The binder covers a loop-rich patch of an N-acetyltransferase from Pseudomonadota. One long loop, studded with proline and glycine, runs through the middle of the site, with a helix on one side and a second loop carrying charged residues on the other. All structures and binding outcomes described here are computed, not measured.

Target sequence: MIETIVESERLRLRVPGAADRATLHGWFGDRQVMADLGPVRDAVTSDEVLARHDGYRADGLGFWMVERRADGVPVGFCGLKPSDPGRPLAGELEIGWMFGPAHWGQGYAGEAARAVIDWAWAHRPDSRIVAVTARVNVKSQRVMERIGMRAEPTLDYEHPSYPEGDRLRDSVVYVIDRPAP

Starting binder, 64 residues: MSEEKREEYRRLAEEFAAANRELHERARRGEIPRSELFRAFRERYPDLPEDPDVYLEIYRVLFR

Folding the sequences together gives this model.
Amino acid sequence: MIETIVESERLRLRVPGAADRATLHGWFGDRQVMADLGPVRDAVTSDEVLARHDGYRADGLGFWMVERRADGVPVGFCGLKPSDPGRPLAGELEIGWMFGPAHWGQGYAGEAARAVIDWAWAHRPDSRIVAVTARVNVKSQRVMERIGMRAEPTLDYEHPSYPEGDRLRDSVVYVIDRPAP
Amino acid sequence: MSEEKREEYRRLAEEFAAANRELHERARRGEIPRSELFRAFRERYPDLPEDPDVYLEIYRVLFR
Repeated sequence: MIETIVESERLRLRVPGAADRATLHGWFGDRQVMADLGPVRDAVTSDEVLARHDGYRADGLGFWMVERRADGVPVGFCGLKPSDPGRPLAGELEIGWMFGPAHWGQGYAGEAARAVIDWAWAHRPDSRIVAVTARVNVKSQRVMERIGMRAEPTLDYEHPSYPEGDRLRDSVVYVIDRPAP
Repeated sequence: MSEEKREEYRRLAEEFAAANRELHERARRGEIPRSELFRAFRERYPDLPEDPDVYLEIYRVLFR
């Protein structure tokens, strides 16, 4: 069953279904989409990522399909997951997103991410949310700032999957704390 | 990963949760960051592979 998780002014976020697989594979295999996120993926490695997101559904997590409310067009993939195991923040509630290149420049990432954060405060006990990205990913950092996250340099780390000198090795961390009652 | 390995990692997670009940419950309630729980887990089991599939098995036990 595919249910709406949260809505914003223009967007609906829902659990991906089988019909979304081709769209998600397309984004994971797209050099523009993945430029500051990691290596492009083939069908096998894309399915491995999607299976991990599906593995978190029982905890109410895993990224969600973002679609435009006006016409149902999928525009992105955004949500929450536990931070990756080989990193200092392992297990912390982490927000992330990716959007199709045809849909960039519309403010969708900020709108979706803000809705996800608000959903988390209403449905989760966590005291904070983290976001992690490469230092070179200036666009995502600007989104993080616009949605109220702050840089937390004391949490920054070098990404263990990248060798010294790799442009994606230097990870920066942003945090947003649960608001006081 | 074999089913035998999956059961091994589940047992480790169960053992850890039983031995660290208060820390585990505080993490589940959001009173401490989950990273503190996972740091303690890795200190207890320092040979744990940094493998997303292993992590998923441990996560499922701790946070079902």

At the outset, binder Arg34, Ser35 and Phe38, on the third helix, face the stretch from target Leu89 to Glu92. On the fourth helix, binder Pro52 and Leu56 lie against the target's helix, Tyr55 meets the long loop, and Tyr59 reaches both. Each step substitutes binder residues in the reference, the best design so far.

## Step 1: Positions 34, 38, 51 and 59

Arg34→Tyr, Phe38→Trp, Asp51→Trp and Tyr59→Asn come together. Arg34 forms a salt bridge with target Asp59, Phe38 rests on target Ala90 and Gly91, and Asp51 grazes target Pro85. Tyr59 lies against target Tyr56 and Pro82 and hydrogen-bonds to target Asp59.

In this model, the set appears to leave the binder far worse at binding. No reliable pose emerges. Removing both partners of target Asp59 may contribute, though no substitution is isolated.

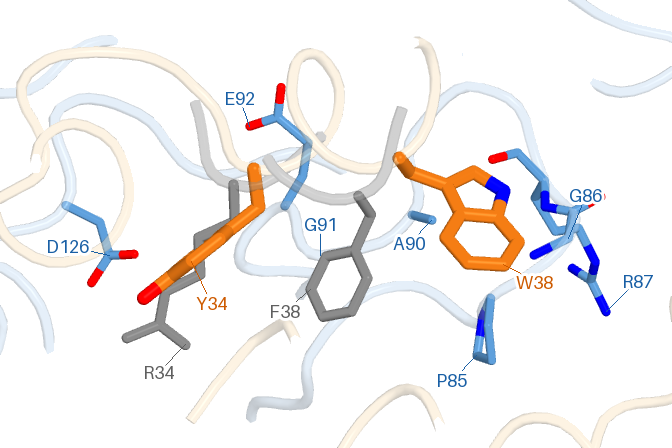
Arg34→Tyr and Phe38→Trp near target Ala90, Gly91 and Glu92, with old side chains gray, new ones orange and target residues blue. Here and below, any dashes link polar atoms that lie close in one sampled model; the text counts only contacts that most of the models share.

## Step 2: Positions 53 and 56

Asp53→Ala changes a residue that only brushes target Arg52, while Leu56→Asn replaces one nestled against target Gly55 and Tyr56.

If the binder takes on this pair, its engagement will likely be severely impaired. The placement becomes uncertain, plausibly because a polar amide is a poor stand-in for leucine against an aromatic ring.

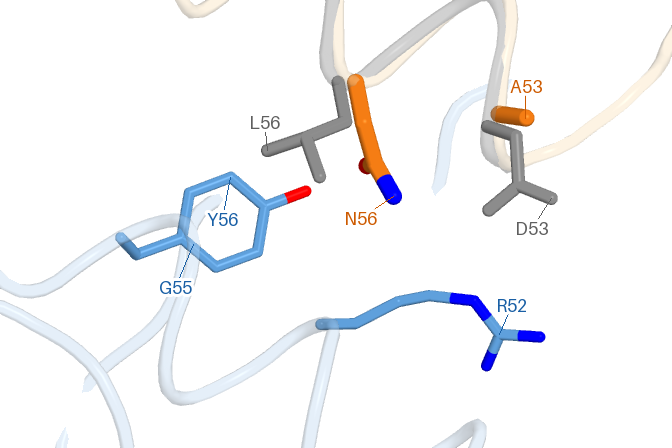
Leu56→Asn and Asp53→Ala, overlaid on the reference pose by target Arg52, Gly55 and Tyr56.

## Step 3: Position 28

Arg28→Glu reverses a charge on the second helix, where the arginine just reaches target Pro125.

Introduced alone, it is predicted to impair binding, and the pose is no longer dependable. So faint a contact does not explain the loss.

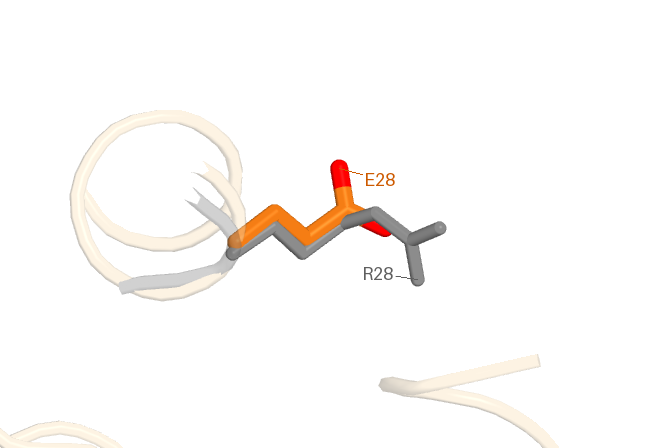
Arg28→Glu overlaid on the reference pose, with no target residue near enough to draw.

## Step 4: Positions 33 and 50

Pro33→Ala and Glu50→Pro both fall in loops. Pro33 skims target Glu92 and Arg128, and Glu50 leans on target Gly86.

Afterward, the binder is expected to hold on far more loosely than the reference, with no settled pose. Proline restricts the backbone, so moving it between loops may change how the helices sit.

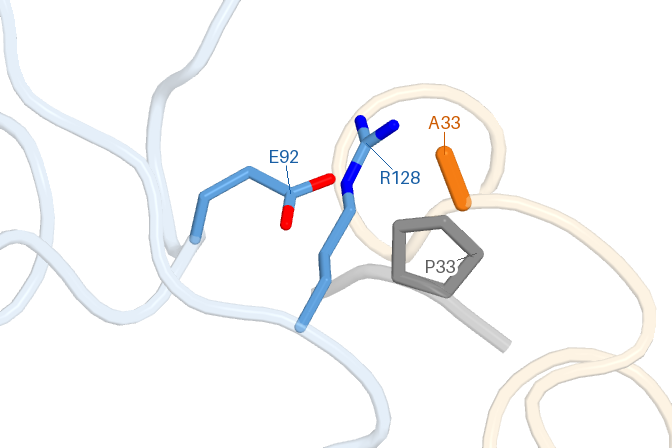
Pro33→Ala beside target Glu92 and Arg128.

## Step 5: Positions 28 and 59

Arg28→Lys keeps the charge near target Pro125. Tyr59→Leu removes the ring that touches target Tyr56 and Pro82 and the hydroxyl that bonds to target Asp59.

The prediction is that this pair hurts binding badly, leaving new contacts unresolved. Tyrosine's combination of broad surface and polar tip may be what is missed, since neither leucine nor the earlier asparagine offers both.

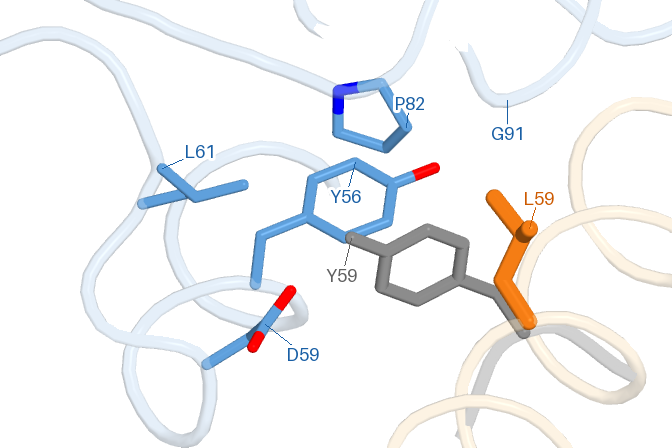
Tyr59→Leu, overlaid on the reference pose by target Tyr56, Asp59 and Pro82.

## Step 6: Position 35

Ser35→Arg enlarges a small residue that sits against target Leu89 and Glu92 and hydrogen-bonds to the latter.

The modelled binder appears much worse at binding and finds no convincing placement. Arginine beside glutamate looks attractive on paper, but this spot probably has room only for a short hydrogen-bonding group.

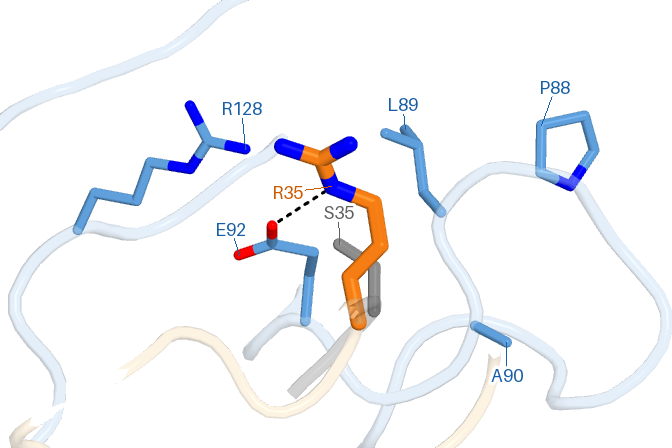
Ser35→Arg near target Leu89, Glu92 and Arg128.

## Step 7: Positions 21, 24, 38 and 53

The substitutions are Arg21→Pro, His24→Arg, Phe38→Leu and Asp53→Pro. The first two residues have no lasting target contact, Phe38 covers target Ala90 and Gly91, and Asp53 grazes target Arg52.

With these, engagement will likely be greatly weakened. The pose is unresolved. Both prolines land in helices, where they cannot donate a backbone hydrogen bond, so the fold itself may suffer.

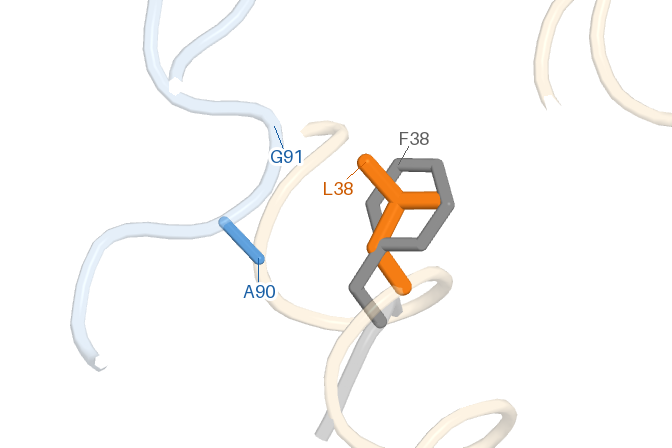
Phe38→Leu over target Ala90 and Gly91.

## Step 8: Positions 34 and 50

Arg34→Phe and Glu50→Leu make two charged positions hydrophobic. Arg34 pairs with target Asp59 and touches target Gly91, close to the like-charged target Arg124. Glu50 contacts target Gly86.

Together they are predicted to impair binding severely, with no trustworthy pose. Phenylalanine would relieve any repulsion, but perhaps the salt bridge is worth more.

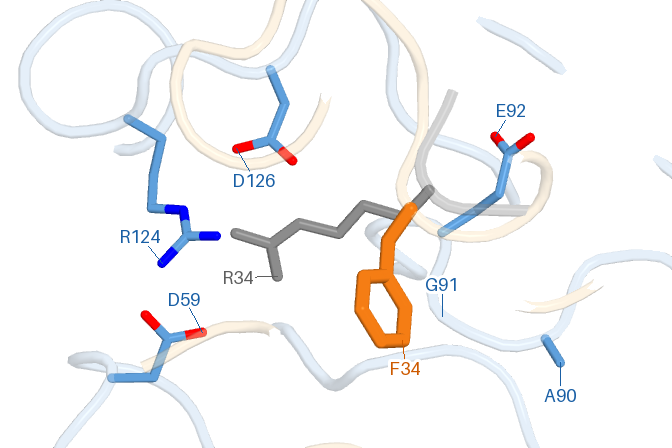
Arg34→Phe, overlaid on the reference pose among target Asp59, Glu92, Arg124 and Asp126.

## Step 9: Positions 28, 51, 53 and 63

Arg28→Glu returns with Asp51→Glu, Asp53→Ser and Phe63→Met. The old residues make only glancing contact with target Pro125, Pro85, Arg52 and Asp59, respectively.

The computed hold is far looser than the reference's, and the placement is unclear. Arg28→Glu was already unfavorable alone, but the contacts do not account for the larger drop.

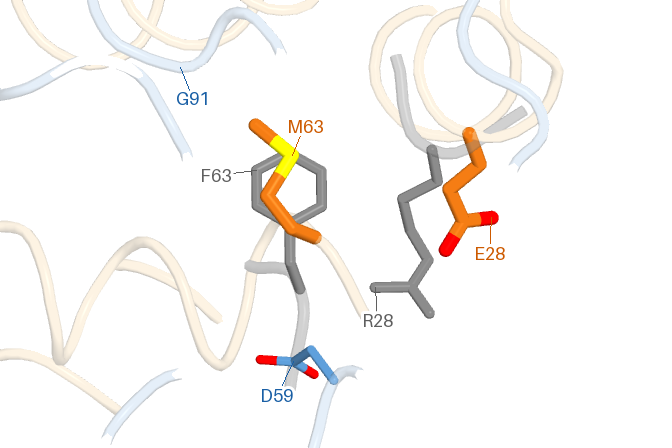
Phe63→Met and Arg28→Glu, with target Asp59 and Gly91.

## Step 10: Position 42

Arg42→Val shortens a third-helix side chain that lightly touches target Arg87 and Ala90.

This seems to hurt predicted binding, and no firm pose remains. Valine lacks arginine's reach and polar tip and is less comfortable in a helix, any of which could matter.

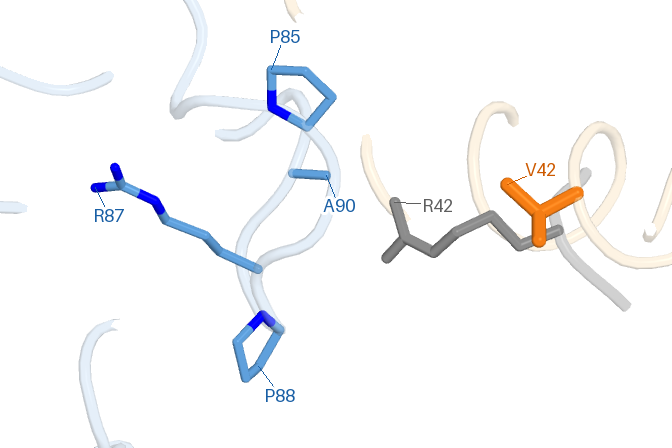
Arg42→Val near target Pro85, Arg87 and Ala90.

## Step 11: Positions 21, 34, 50 and 53

Arg21→Pro, Arg34→Lys, Glu50→Pro and Asp53→Asn are combined. Arg21 lies off the interface, Arg34 pairs with target Asp59, Glu50 meets target Gly86, and Asp53 brushes target Arg52.

In the model, the binder comes out far worse at binding, without a credible pose. Lysine preserves the charge at 34, but the helical proline at 21 prevents a fair reading of that swap.

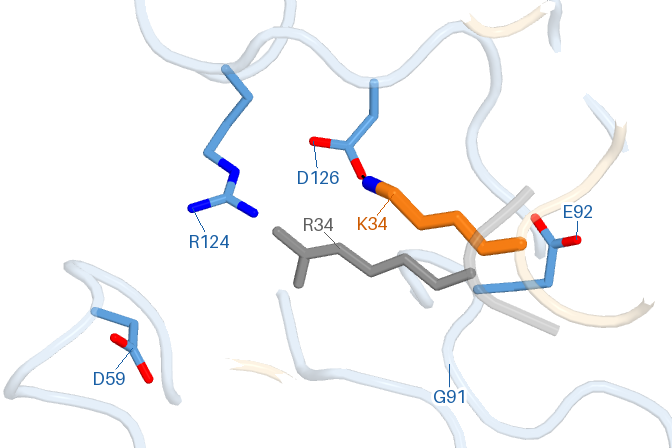
Arg34→Lys among target Asp59, Glu92, Arg124 and Asp126.

## Step 12: Positions 50 and 64

Glu50→Lys flips the charge next to target Gly86. Arg64→Asn alters the last residue, which has no regular target partner.

Engagement will likely be sharply reduced, and the new contacts cannot be read. A positive charge might be unwelcome near target Arg87, though that is conjecture.

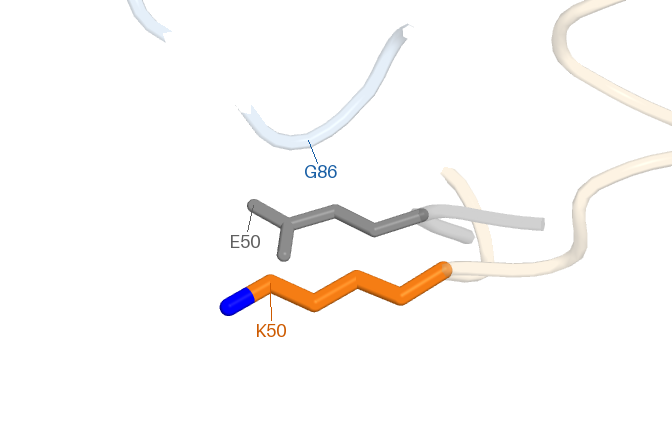
Glu50→Lys, overlaid on the reference pose beside target Gly86.

## Step 13: Positions 30, 38, 50 and 63

Here come Gly30→Ser, Phe38→Ile, Glu50→His and Phe63→Lys. Gly30 skims target Pro125 and Ser127, Phe38 sits on target Ala90 and Gly91, Glu50 touches target Gly86, and Phe63 grazes target Asp59.

The combination is predicted to impair binding heavily, with no stable placement. Losing a flexible loop glycine or charging a hydrophobic position could be responsible, but the effects cannot be separated.

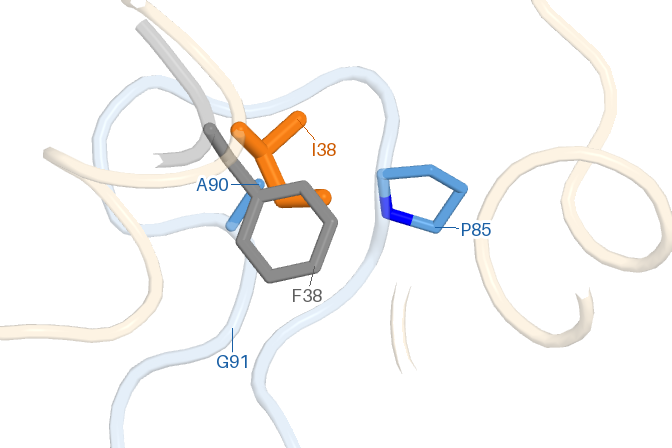
Phe38→Ile, overlaid on the reference pose by target Pro85, Ala90 and Gly91.

## Step 14: Positions 28, 38, 51 and 56

Arg28→Tyr and Asp51→Glu alter light contacts with target Pro125 and Pro85. Phe38→Leu and Leu56→Met alter closer ones, with target Ala90 and Gly91 and with target Gly55 and Tyr56, respectively.

The binder is expected to hold much more loosely than the reference, in an uncertain pose. The contacts offer no clear cause, although this variant again gives up Arg28.

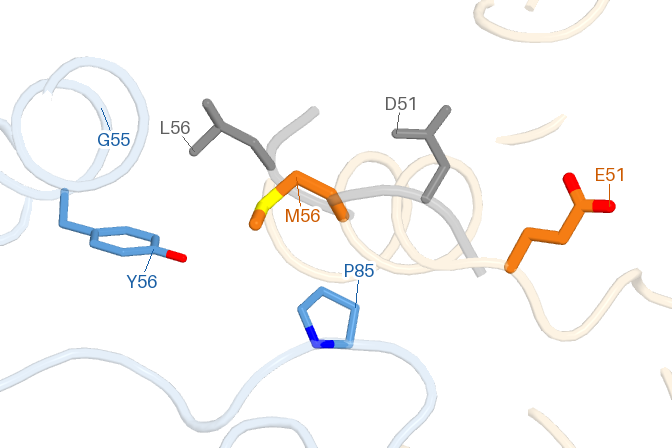
Leu56→Met and Asp51→Glu near target Gly55, Tyr56 and Pro85.

## Step 15: Position 52

Pro52→Leu changes a residue at the start of the fourth helix that rests against target Arg52.

The prediction is that it helps binding greatly, and this design becomes the reference. Leu52 keeps target Arg52 and also reaches target Tyr56. Elsewhere, binder Pro33 settles on target Arg128, Ser35 gains a backbone hydrogen bond with target Glu92, and Tyr55 rests on target Ser83. Binder Arg34 trades target Asp59 for target Asp126, and both it and Phe38 leave target Gly91. The gain may therefore reflect a reseating of the binder as much as leucine's own contact.

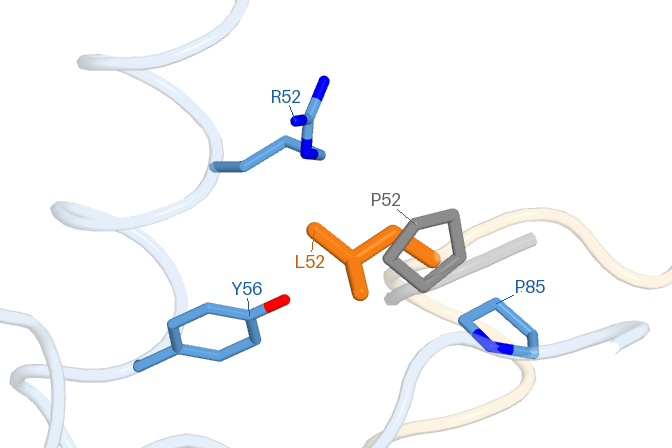
Pro52→Leu by target Arg52, Tyr56 and Pro85, with the old binder overlaid on the new pose.

## Step 16: Positions 34, 50, 52 and 55

Arg34→Gln, Glu50→Arg, Leu52→Phe and Tyr55→Trp arrive together. Arg34 now pairs with target Asp126, Glu50 skims target Pro85 and Gly86, and Leu52 touches target Arg52 and Tyr56. Tyr55 lies along the long loop, hydrogen-bonding to the backbone of target Ser83 and Gly91.

In this model, the binder appears far worse at binding and loses its defined pose. The larger rings may crowd the loop, while glutamine cannot keep the salt bridge. The Leu52 design remains the reference.

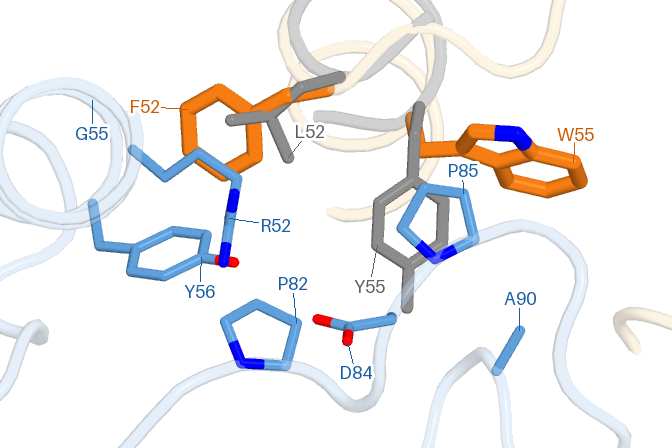
Tyr55→Trp and Leu52→Phe, overlaid on the reference pose by target Arg52, Tyr56, Pro82 and Pro85.

## Step 17: Positions 38, 50, 60 and 63

The set is Phe38→Ile, Glu50→Asp, Arg60→His and Phe63→Leu. Phe38 rests on target Ala90, Glu50 brushes target Pro85 and Gly86, Arg60 forms a salt bridge with target Asp59, and Phe63 just reaches target Gly91.

Engagement will likely be enhanced, and all four are carried forward. Ile38 keeps target Ala90, Asp50 closes onto target Pro85 and Gly86, His60 hydrogen-bonds to target Asp59, and Leu63 settles on target Gly91. Binder Leu52 shifts from target Tyr56 to target Asp84 and Pro85, while Tyr55 loses target Pro82 and its bond to target Ser83.

Every replacement is smaller, which may let the binder sit closer, though none can take individual credit. Ile38 also appeared in step 13, so that loss was not a general verdict on isoleucine.

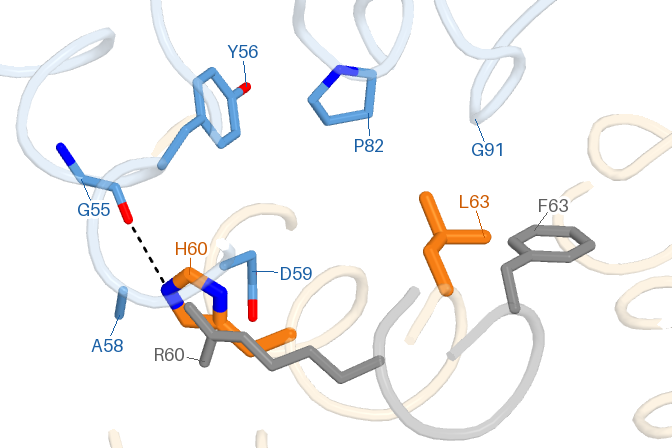
Arg60→His and Phe63→Leu near target Tyr56, Asp59 and Gly91.

## Step 18: Positions 50 and 52

Asp50→Pro replaces a residue lying on target Pro85 and Gly86. Leu52→Pro restores the original residue where leucine touches target Arg52, Asp84 and Pro85.

The pair is predicted to improve binding and becomes the reference. Pro50 keeps both its partners, Pro52 retains target Arg52 and Pro85, and binder Arg42 gains a hydrogen bond to the backbone of target Pro85. The prolines may stiffen the entry to the fourth helix in a suitable shape. Pro50 featured in two unfavorable variants and leucine beat proline at 52 earlier, so these positions seem to depend on their surroundings.

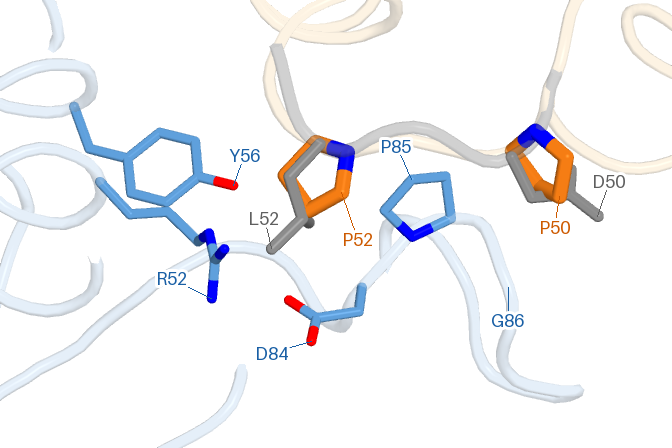
Leu52→Pro and Asp50→Pro by target Arg52, Pro85 and Gly86.

## What this target wants from a binder

The step 18 design is the overall best, with a confidently modelled interface and predicted binding far better than at the start. Its net substitutions are Phe38→Ile, Glu50→Pro, Arg60→His and Phe63→Leu.

Final binder: MSEEKREEYRRLAEEFAAANRELHERARRGEIPRSELIRAFRERYPDLPPDPDVYLEIYHVLLR

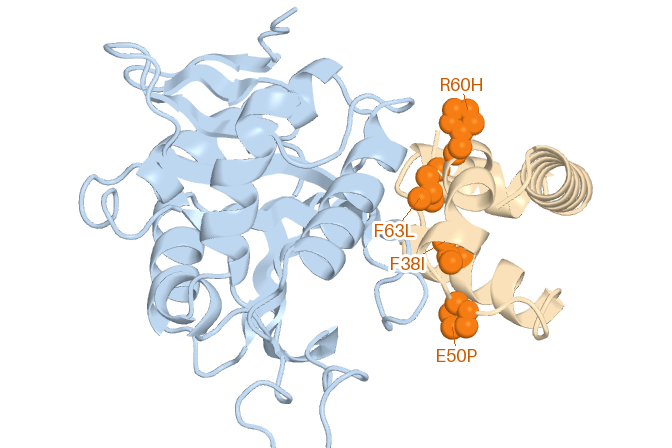
The final complex, with the target pale blue, the binder pale orange and side chains that differ from the start as orange spheres.

The predictions favor close, mostly nonpolar contact with the long loop. Binder Pro50, Pro52 and Tyr55 gather around target Pro85, Ile38 covers target Ala90, and Leu63 covers target Gly91. Binder Leu56 supplies a hydrophobic contact with target Gly55 and Tyr56. Binder Tyr59 ends up resting on target Pro82 and Pro85 and hydrogen-bonding to the backbone of target Ser83 and Gly91, a job suited to a ring with a hydroxyl.

Around these, they favor well-placed polar groups: a small serine at 35 for target Glu92, arginine at 34 for target Asp126, arginine at 42 for the loop backbone, and histidine at 60 for target Asp59.

The clearest things to avoid, each tested alone, are arginine at 35, glutamate at 28 and valine at 42. More tentatively, because they came in combinations, the predictions disfavor prolines within helices, bulkier rings against the loop, and replacing Leu56 or Tyr59.